# Side-chain chemistry of a nanobody against a maleate isomerase family protein

The site on this Burkholderiaceae maleate cis-trans isomerase family protein mixes nonpolar side chains with amides, arginines and exposed backbone. A binder has to shield the nonpolar surface from water without leaving buried polar groups unpaired. No binding is measured here: all structures and outcomes are computed predictions.

Target sequence: MEYSYIEGFPEMRYQAYKRLGVLVPATNTTVEADFQRNLVPGVSIHSARLTIADGELSSATLDGMNSVLTNAVRDLAAAHVDAIAYGCTSGSFYKGPGWDEAVMKLIREIAGVPAVATSPSVVSALRASGAKRLCVVTPYPTDLNARLRMYLENAGFEVAVILGDQRSAARGHRAVNDQDPAEIAAFAIRNWTGDADALFCSCTAWRAMDAIPEIRAATGKPVITSNQATIWASMRLLAPSAAA

Starting nanobody: QVQLQESGGGTVQPGGSLKLSCSAAPEKFIRLLGAGWFRQAPGQEREFVAGIELSGGSTYYADSVKGRFTISRDNAMNAVYLQMNSVKAEDTAVYYCAAIALLPFSKSQEAYAYWGQGTQVTVSS

In silico complex, binder last:
């Protein structure tokens, strides 16, 4: 009988189980699915949902969502998660510089564990890919796209193009969650500018991770999505490297 | 969680050869997007040595090792290798295996989510 559950590495006697807490907008059905499919064995997710009004995203709806943040973080802390990810792009950028850190600080103070949030995870992933000049596609209304542009420019990126897909931008959260990845890819490719060095698909509710292969094949450039970046930052947080 | 394990380090004479190996668990390299080797000499910053895109097989090298080192992979053995030929004293360092799980391939160490503990390579007479 083996001491290890990991096929192909019999000398490993035990692999520690890690729990990732994920704060998810209540209407979002994409974050949990993307995390589940992209987590390595030995990590589980445990979500707490942030109540949010359905309809067009705005500062007011995001304020409402963030008003329940403390209780959701306490629920995750009760599960003794090893780290927490805040799984909403707009919820972490919409108030401008410093808000993203304030969210992560609150999570760390309440739960006593490391935390990441989507918007700063996106910035880090874009930097890691060497991106400087971005093409950005979103399902957001114009006001949120303007805030996202300012957030990315403040982080040092040039935003060549930012466009919201109108088929989902005004139709509510279910339309965003249900949008076919092929439609997301087509929108991104149609609006790609050849002088950008990366494409960013914003929104954790958008099924953009499934669109990455098609977009990469068409553009030949790095593609970063909100969920991809958040998962990557979370895994780094759970798996300290020898470099630390 | 992915654990990387290096092997094959040791002492080698100048001009000699050494082969480093890296294994991964529980994830297999075929499911990862990239792998690389970094090195760090005492008092120096960690530097990129060699990398491979695991989906397409493209390889990349630091200028200081081009023509002397070769990165390769073996999906059947679930391993990534660094063949070090014509080694020089300046190749003395701790060598780290690292992997990219979700981001596009990059030489930047920030893109690498998983790291091994390192294996010492010493080039001496």
């Amino acid at each position: 009988m083996e001491y290890s559950y990991i096929e192909g590495f019999p000398e490993m006697r035990y692999q520690a189980y890690k729990r990732l807490g994920v704060l998810v907008p209540a209407t979002n059905t994409t974050v949990e699915a993307d995390f589940q499919r992209n987590l390595v064995p030995g990590v589980s997710i445990h979500s707490a949902r942030l109540t949010i009004a359905d309809g067009e995203l705005s500062s007011a709806t995001l304020d409402g969502m963030n008003s329940v943040l403390t209780n959701a973080v306490r629920d995750l802390a009760a599960a003794h998660v090893d780290a927490i990810a805040y799984g909403c792009t707009s919820g972490s950028f919409y108030k401008g510089p410093g808000w993203d850190e304030a969210v992560m600080k609150l999570i760390r103070e309440i739960a006593g564990v490391p935390a990441v949030a989507t918007s700063p995870s996106v910035v880090s992933a874009l930097r890691a890919s060497g991106a400087k000049r971005l093409c950005v596609v979103t399902p957001y209304p114009t006001d949120l796209n303007a805030r996202l542009r300012m957030y990315l420019e403040n982080a040092g990126f040039e935003v060549a193009v930012i466009l919201g897909d109108q088929r989902s931008a005004a139709r509510g959260h279910r339309a965003v969650n249900d949008q076919d990845p092929a439609e997301i890819a087509a929108f991104a490719i149609r609006n790609w500018t050849g002088d950008a060095d990366a494409l960013f698909c914003s929104c954790t509710a958008w099924r953009a991770m499934d669109a990455i292969p098609e977009i990469r094949a068409a553009t030949g450039k790095p593609v970063i999505t909100s969920n991809q970046a958040t998962i990557w930052a979370s895994m780094r947080l759970l798996a300290p490297s020898a470099a630390a | 969680q992915v654990q990387l394990q290096e092997s094959g380090g040791g002492t080698v004479q100048p001009g000699g050869s050494l082969k480093l190996s890296c294994s991964a668990a529980p994830e297999k390299f075929i499911r990862l997007l990239g792998a690389g080797w970094f090195r760090q000499a005492p008092g120096q910053e960690r530097e990129f040595v060699a990398g491979i895109e695991l989906s397409g097989g493209s390889t990349y090298y630091a200028d200081s090792v081009k023509g002397r080192f070769t990165i390769s992979r073996d999906n059947a053995m679930n391993a990534v290798y660094l063949q070090m030929n014509s080694v020089k004293a300046e190749d003395t360092a701790v060598y780290y295996c690292a992997a990219i799980a979700l981001l596009p391939f990059s030489k930047s160490q920030e893109a690498y989510a998983y790291w091994g503990q390192g294996t010492q390579v010493t080039v001496s007479s």

Numbering is sequential along each chain rather than by an antibody scheme. All mutations are in the nanobody, and each candidate is compared with the parent sequence, the best design up to that point.

Initially, the nanobody's CDR3 loop lies against target helices bearing Ala125, Ala128, Gln228 and Trp232. Its N-terminus and CDR1 meet the target loop containing Val40 and Pro41.

## p.Leu103Phe

The CDR3 mutation p.Leu103Phe is inferior by the score. The parent's leucine rests against target Ala125, Gln228 and Trp232, whereas the candidate yields no reliable pose. Phenylalanine is also hydrophobic, so its larger, flat ring may be the difficulty.

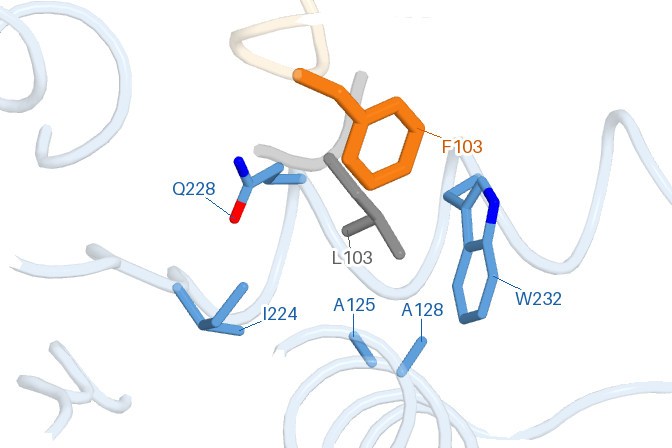
p.Leu103Phe near target Ala125, Gln228 and Trp232, with the old side chain gray, the new one orange and target residues blue. Only one of the repeated predictions is pictured each time, with dashes for its possible hydrogen bonds; the text follows the consensus of the predictions, so the two can differ.

## p.Glu27Trp and p.Leu103Asn

With p.Glu27Trp in CDR1 and p.Leu103Asn in CDR3, the modelled interface deteriorates. Glu27 only grazes target Pro41 in the parent, and the candidate cannot be placed with confidence. A polar amide plausibly suits leucine's largely nonpolar surroundings poorly, but the mutations' effects cannot be separated.

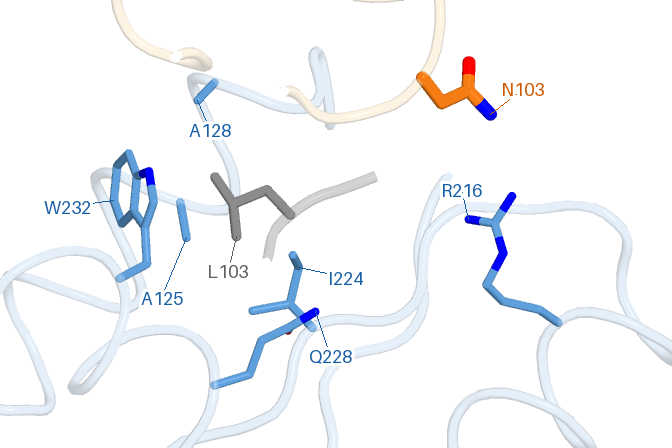
p.Leu103Asn laid onto the parent's pose, near target Ala125, Gln228 and Trp232.

## p.Ser58Lys

In CDR2, p.Ser58Lys leaves the score essentially unchanged. Neither serine nor lysine keeps a contact with the target, so the added charge probably stays in solvent. The mutation is not retained.

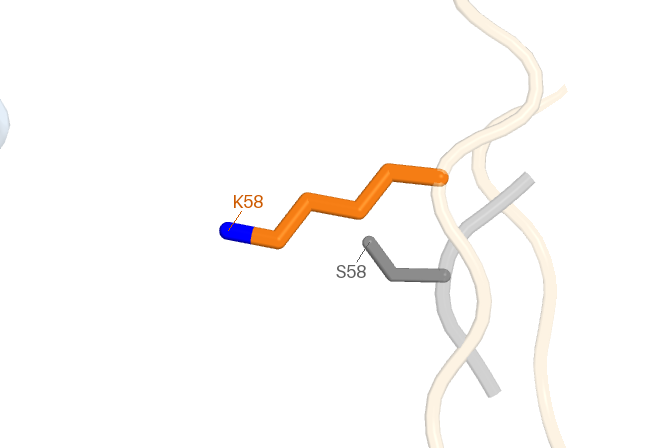
p.Ser58Lys, with no target residue close enough to draw.

## p.Ala113Val

The CDR3 candidate p.Ala113Val is far superior by the score and becomes the parent sequence. Alanine merely brushes target Arg236 and Ala239, while valine packs against the helical residues Met235 and Arg236. Its extra methyl groups probably fill a gap beside the methionine and the aliphatic part of the arginine. Elsewhere, nanobody Gln1 gains target Val43, while nanobody Val2 and Pro104 lose target Val40 and Ile224, respectively.

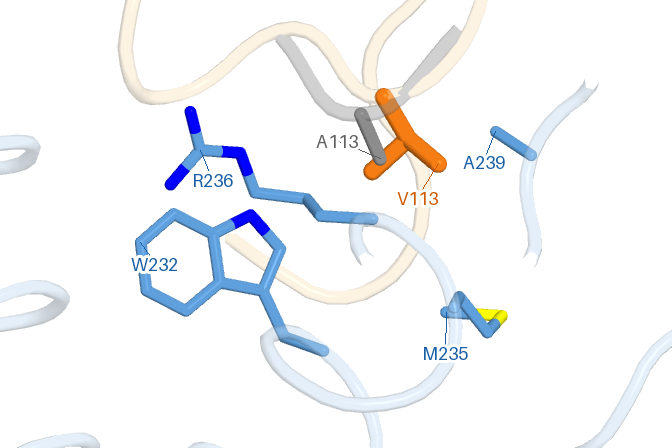
p.Ala113Val beside target Trp232, Met235, Arg236 and Ala239.

## p.Val113Gly

On introducing p.Val113Gly, the modelled interface deteriorates sharply. Glycine keeps none of valine's packing on target Met235 and Arg236. The backbone hydrogen bond from nanobody Ala111 to target Trp232 also disappears, as does contact between nanobody Leu102 and target Met235. Removing the side chain probably both opens a gap and loosens the loop.

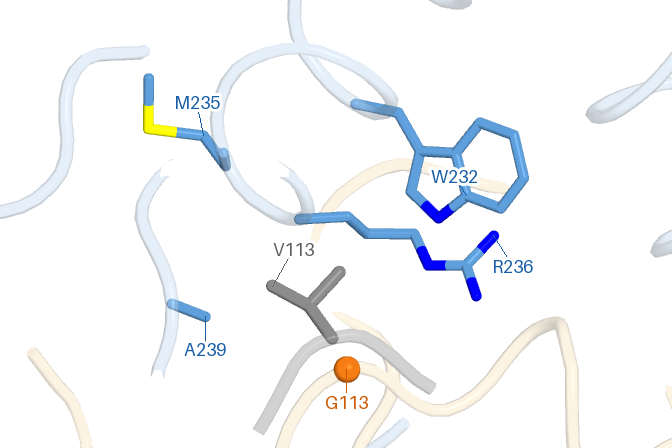
p.Val113Gly beside target Trp232, Met235 and Arg236.

## p.Lys28Ser

The modelled interface improves with p.Lys28Ser in CDR1, and the mutation is carried forward. Neither residue contacts the target persistently, so direct contacts do not explain the gain. Nearby, nanobody Arg31 acquires a hydrogen bond to the backbone of target Leu39, while nanobody Gln1 leaves target Val43. An indirect adjustment of CDR1 is possible.

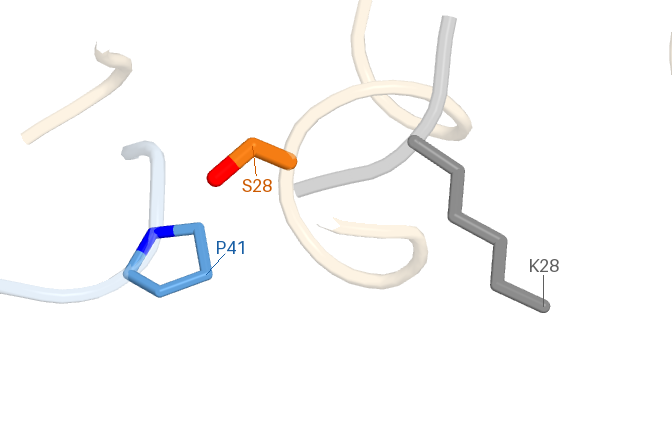
p.Lys28Ser near target Pro41, with the old binder laid onto the new pose.

## p.Leu103Ile

The score barely moves with p.Leu103Ile, so leucine stays. Isoleucine preserves the contacts with target Gln228 and Trp232 and exchanges Ala125 for the strand residue Ile224. This position appears to accept either branching pattern in an aliphatic side chain of this size.

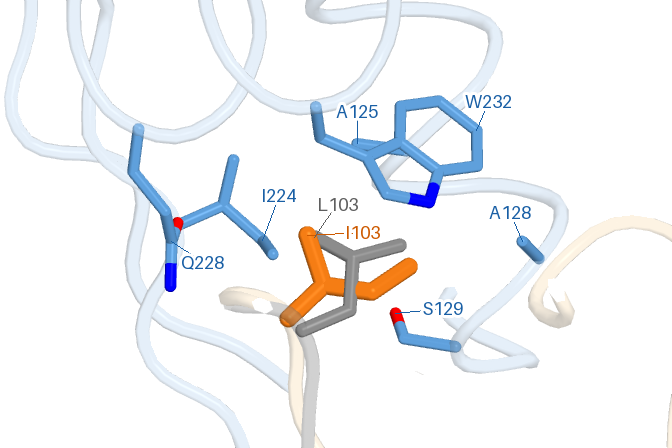
p.Leu103Ile among target Ala125, Ile224, Gln228 and Trp232.

## p.Ala101Phe and p.Tyr114Arg

Combining p.Ala101Phe and p.Tyr114Arg in CDR3 gives a candidate that is inferior by the score. Ala101 only skims target Trp232 and Met235, whereas phenylalanine packs on both, as well as Val40 and Ile231. Tyr114 covers target Val40 and Ala239, which arginine scarcely reaches. Nanobody Arg31 also trades its hydrogen bond to target Leu39 for packing on Asn38. Placing a charge by a nonpolar patch may outweigh the added packing, but crowding by phenylalanine is equally possible.

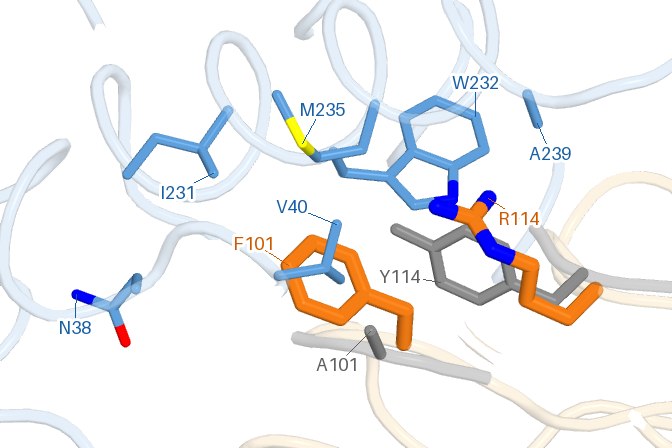
p.Ala101Phe and p.Tyr114Arg near target Val40, Ile231, Trp232, Met235 and Ala239.

## p.Val113Tyr

By the score, p.Val113Tyr is markedly inferior. Tyrosine keeps valine's partners on the target, adds Val40 and Ala239, and hydrogen-bonds to the Met235 backbone. A salt bridge also appears between nanobody Glu53 and target Arg216. However, nanobody Arg31 and Ala111 lose their hydrogen bonds to target Leu39 and Trp232, and nanobody Tyr114 loses target Ala239. The ring seems to gain its contacts by displacing its neighbours.

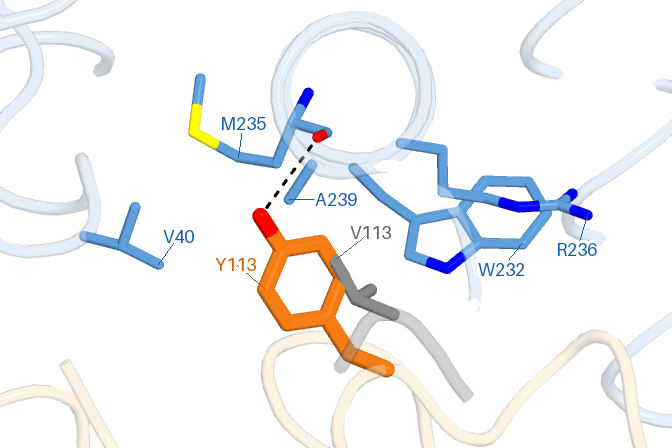
p.Val113Tyr among target Val40, Met235, Arg236 and Ala239.

## p.Ser108Asn

For p.Ser108Asn in CDR3, the score is about level, and the parent sequence stands. Serine lightly touches target Ala128, and the longer asparagine packs against it. That extra contact appears to be worth little by itself.

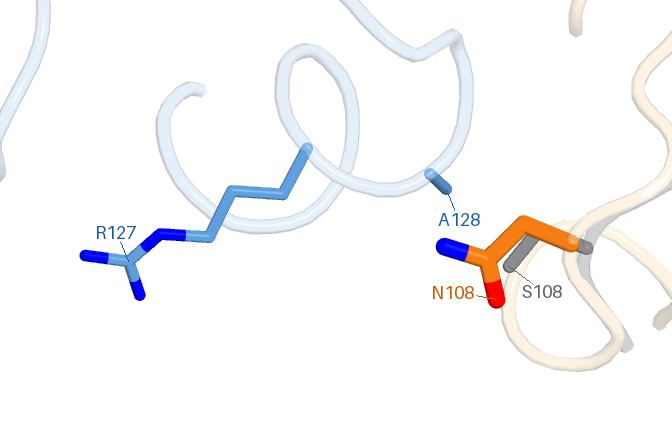
p.Ser108Asn beside target Arg127 and Ala128.

## p.Leu102Ser

The CDR3 mutation p.Leu102Ser makes no appreciable difference to the score and is not kept. Leucine contacts target Asn38, Ile231, Trp232 and Met235, and of these serine retains only Trp232. The nanobody backbone still hydrogen-bonds to target Gln228, and serine adds a bond to that residue's backbone. This bond, with renewed contact between nanobody Pro104 and target Ile224, may offset the lost packing.

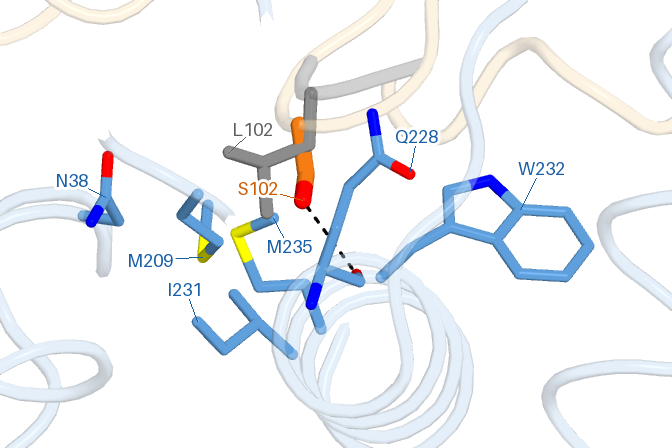
p.Leu102Ser near target Asn38, Gln228, Ile231 and Trp232.

## p.Leu103Asp

With p.Leu103Asp, the modelled interface deteriorates severely. No dependable pose emerges to replace leucine's fit against target Ala125, Gln228 and Trp232. Burying a carboxylate there would probably cost its hydration without supplying a countercharge.

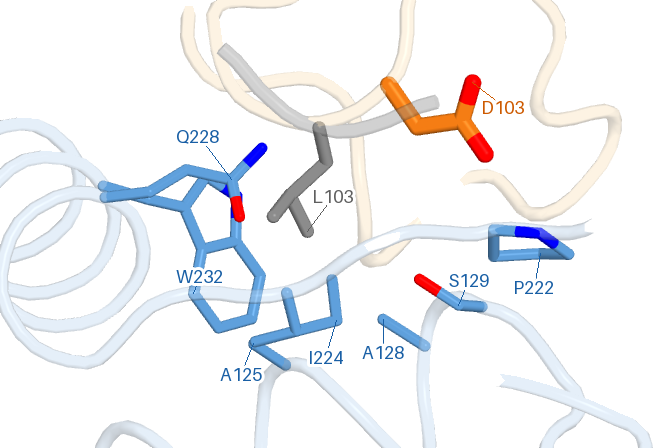
p.Leu103Asp near target Ala125, Gln228 and Trp232.

## p.Val113Gln

The candidate p.Val113Gln is far inferior by the score. Glutamine lies against target Trp232 instead of Met235 and Arg236. Nanobody Ala111 loses its hydrogen bond to that tryptophan, and nanobody Tyr114 loses target Ala239. Together with the alanine, glycine and tyrosine results, this suggests a space best filled by a compact, branched, nonpolar group.

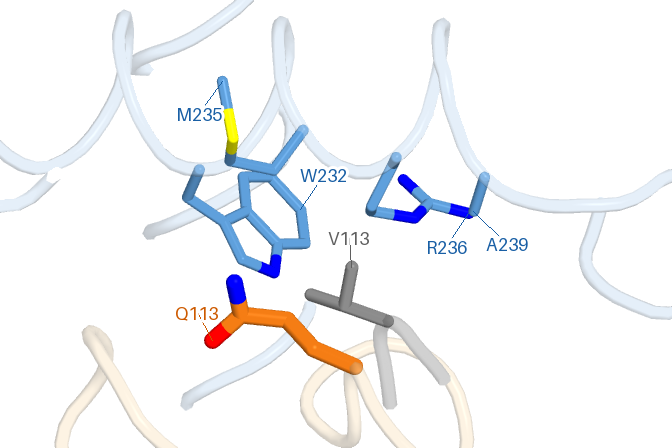
p.Val113Gln beside target Trp232, Met235, Arg236 and Ala239.

## p.Ala101Val and p.Ser108Asn

Together, p.Ala101Val and p.Ser108Asn are superior by the score, and both enter the parent sequence. Like alanine, Val101 makes only glancing contact with target Trp232 and Met235, though it also brushes Val40. Asn108 packs on target Ala128 and now hydrogen-bonds to the backbone of Arg127 and Ala128, while nanobody Leu102 gains packing on target Gln228. Since p.Ser108Asn alone is neutral, valine may help position the loop for these bonds, but it is not tested separately.

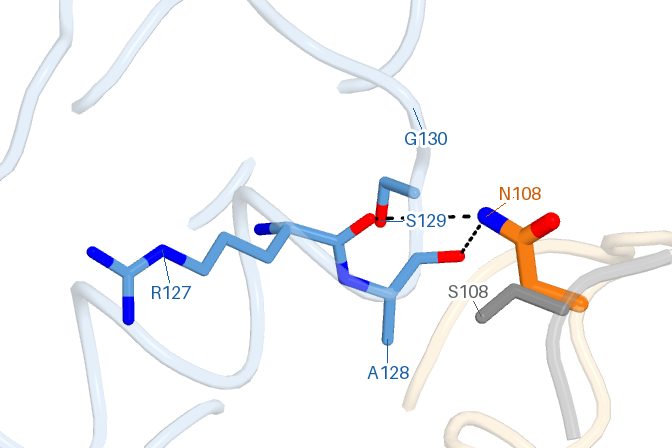
p.Ser108Asn in the double mutant, beside target Arg127, Ala128, Ser129 and Gly130.

## p.Glu27Leu

In CDR1, p.Glu27Leu proves inferior by the score. The parent's glutamate packs on target Pro41, whereas leucine holds no lasting contact. In CDR3, Val101 and Leu102 settle against target Met235, and Leu102 loses its packing on target Gln228. Glutamate may suit this probably exposed edge because it can touch proline while keeping its charge hydrated.

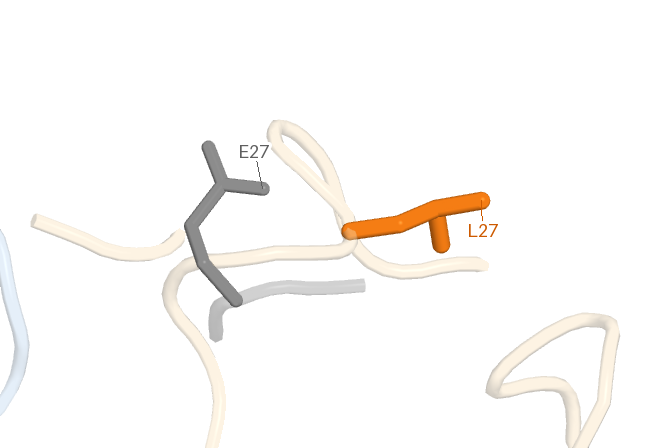
p.Glu27Leu with the old binder laid onto the new pose and no target residue close enough to draw.

## p.Asn108Trp and p.Ala111Ile

The modelled interface deteriorates greatly under p.Asn108Trp and p.Ala111Ile. In the parent, Asn108 bonds to the backbone of target Arg127 and Ala128, and the Ala111 backbone bonds to target Trp232. The candidate has no trustworthy pose. Added bulk could disrupt these close polar contacts, though neither mutation can be singled out.

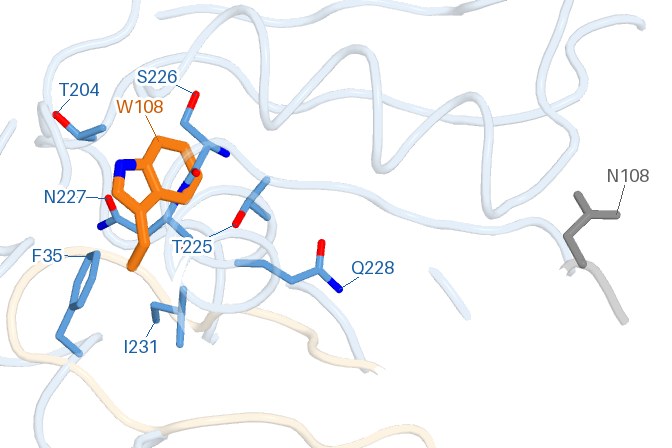
p.Asn108Trp laid onto the parent's pose, near target Phe35, Asn227, Gln228 and Ile231.

## p.Arg31Lys

The CDR1 mutation p.Arg31Lys is comparable by the score and is not adopted. Lysine preserves arginine's packing on target Val40 and adds hydrogen bonds to the backbone of Arg37 and Leu39. Such bonds may gain little over those that water already supplies.

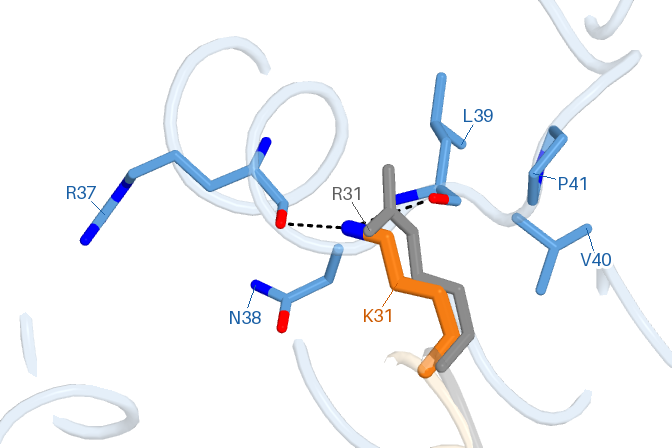
p.Arg31Lys near target Arg37, Leu39 and Val40.

## The resulting design and what the target favors

The best design carries p.Lys28Ser, p.Ala101Val, p.Ser108Asn and p.Ala113Val. It is far superior to the starting nanobody by the score, and its interface is predicted with confidence.

Final sequence: QVQLQESGGGTVQPGGSLKLSCSAAPESFIRLLGAGWFRQAPGQEREFVAGIELSGGSTYYADSVKGRFTISRDNAMNAVYLQMNSVKAEDTAVYYCAAIVLLPFSKNQEAYVYWGQGTQVTVSS

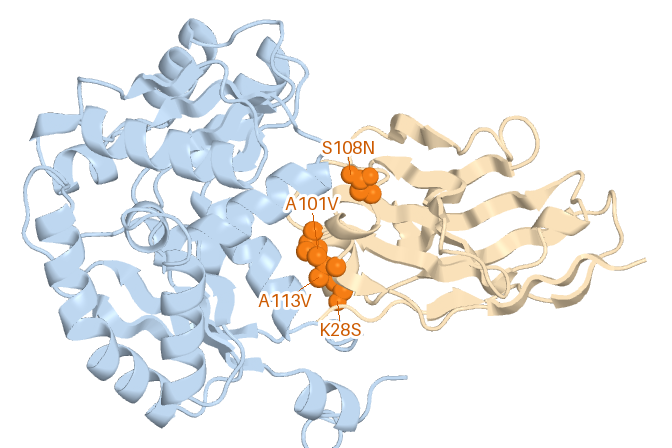
The final complex, with the target pale blue, the nanobody pale orange and the side chains that differ from the start as orange spheres.

The predictions favor an interface carried by CDR3 side chains of closely matched size. Nanobody position 113 does best with valine against target Met235 and Arg236. Position 103 takes leucine or isoleucine against target Gln228 and Trp232. Position 102 accepts leucine or serine, both of which keep the backbone hydrogen bond to target Gln228.

Around this core, the predictions favor nanobody Val101 paired with Asn108, whose amide can reach the target backbone, along with Ser28 and Glu27 in CDR1. Nanobody Tyr114 covers target Val40 and Ala239, and position 31 accepts arginine or lysine.

They disfavor phenylalanine or aspartate at 103, leucine at 27, and glycine, glutamine or tyrosine at 113, each of which costs nanobody Ala111 its hydrogen bond to target Trp232. Enlarging 108 and 111 together also fares poorly. Extra contacts are no assurance of a better predicted interface, especially when they displace existing ones.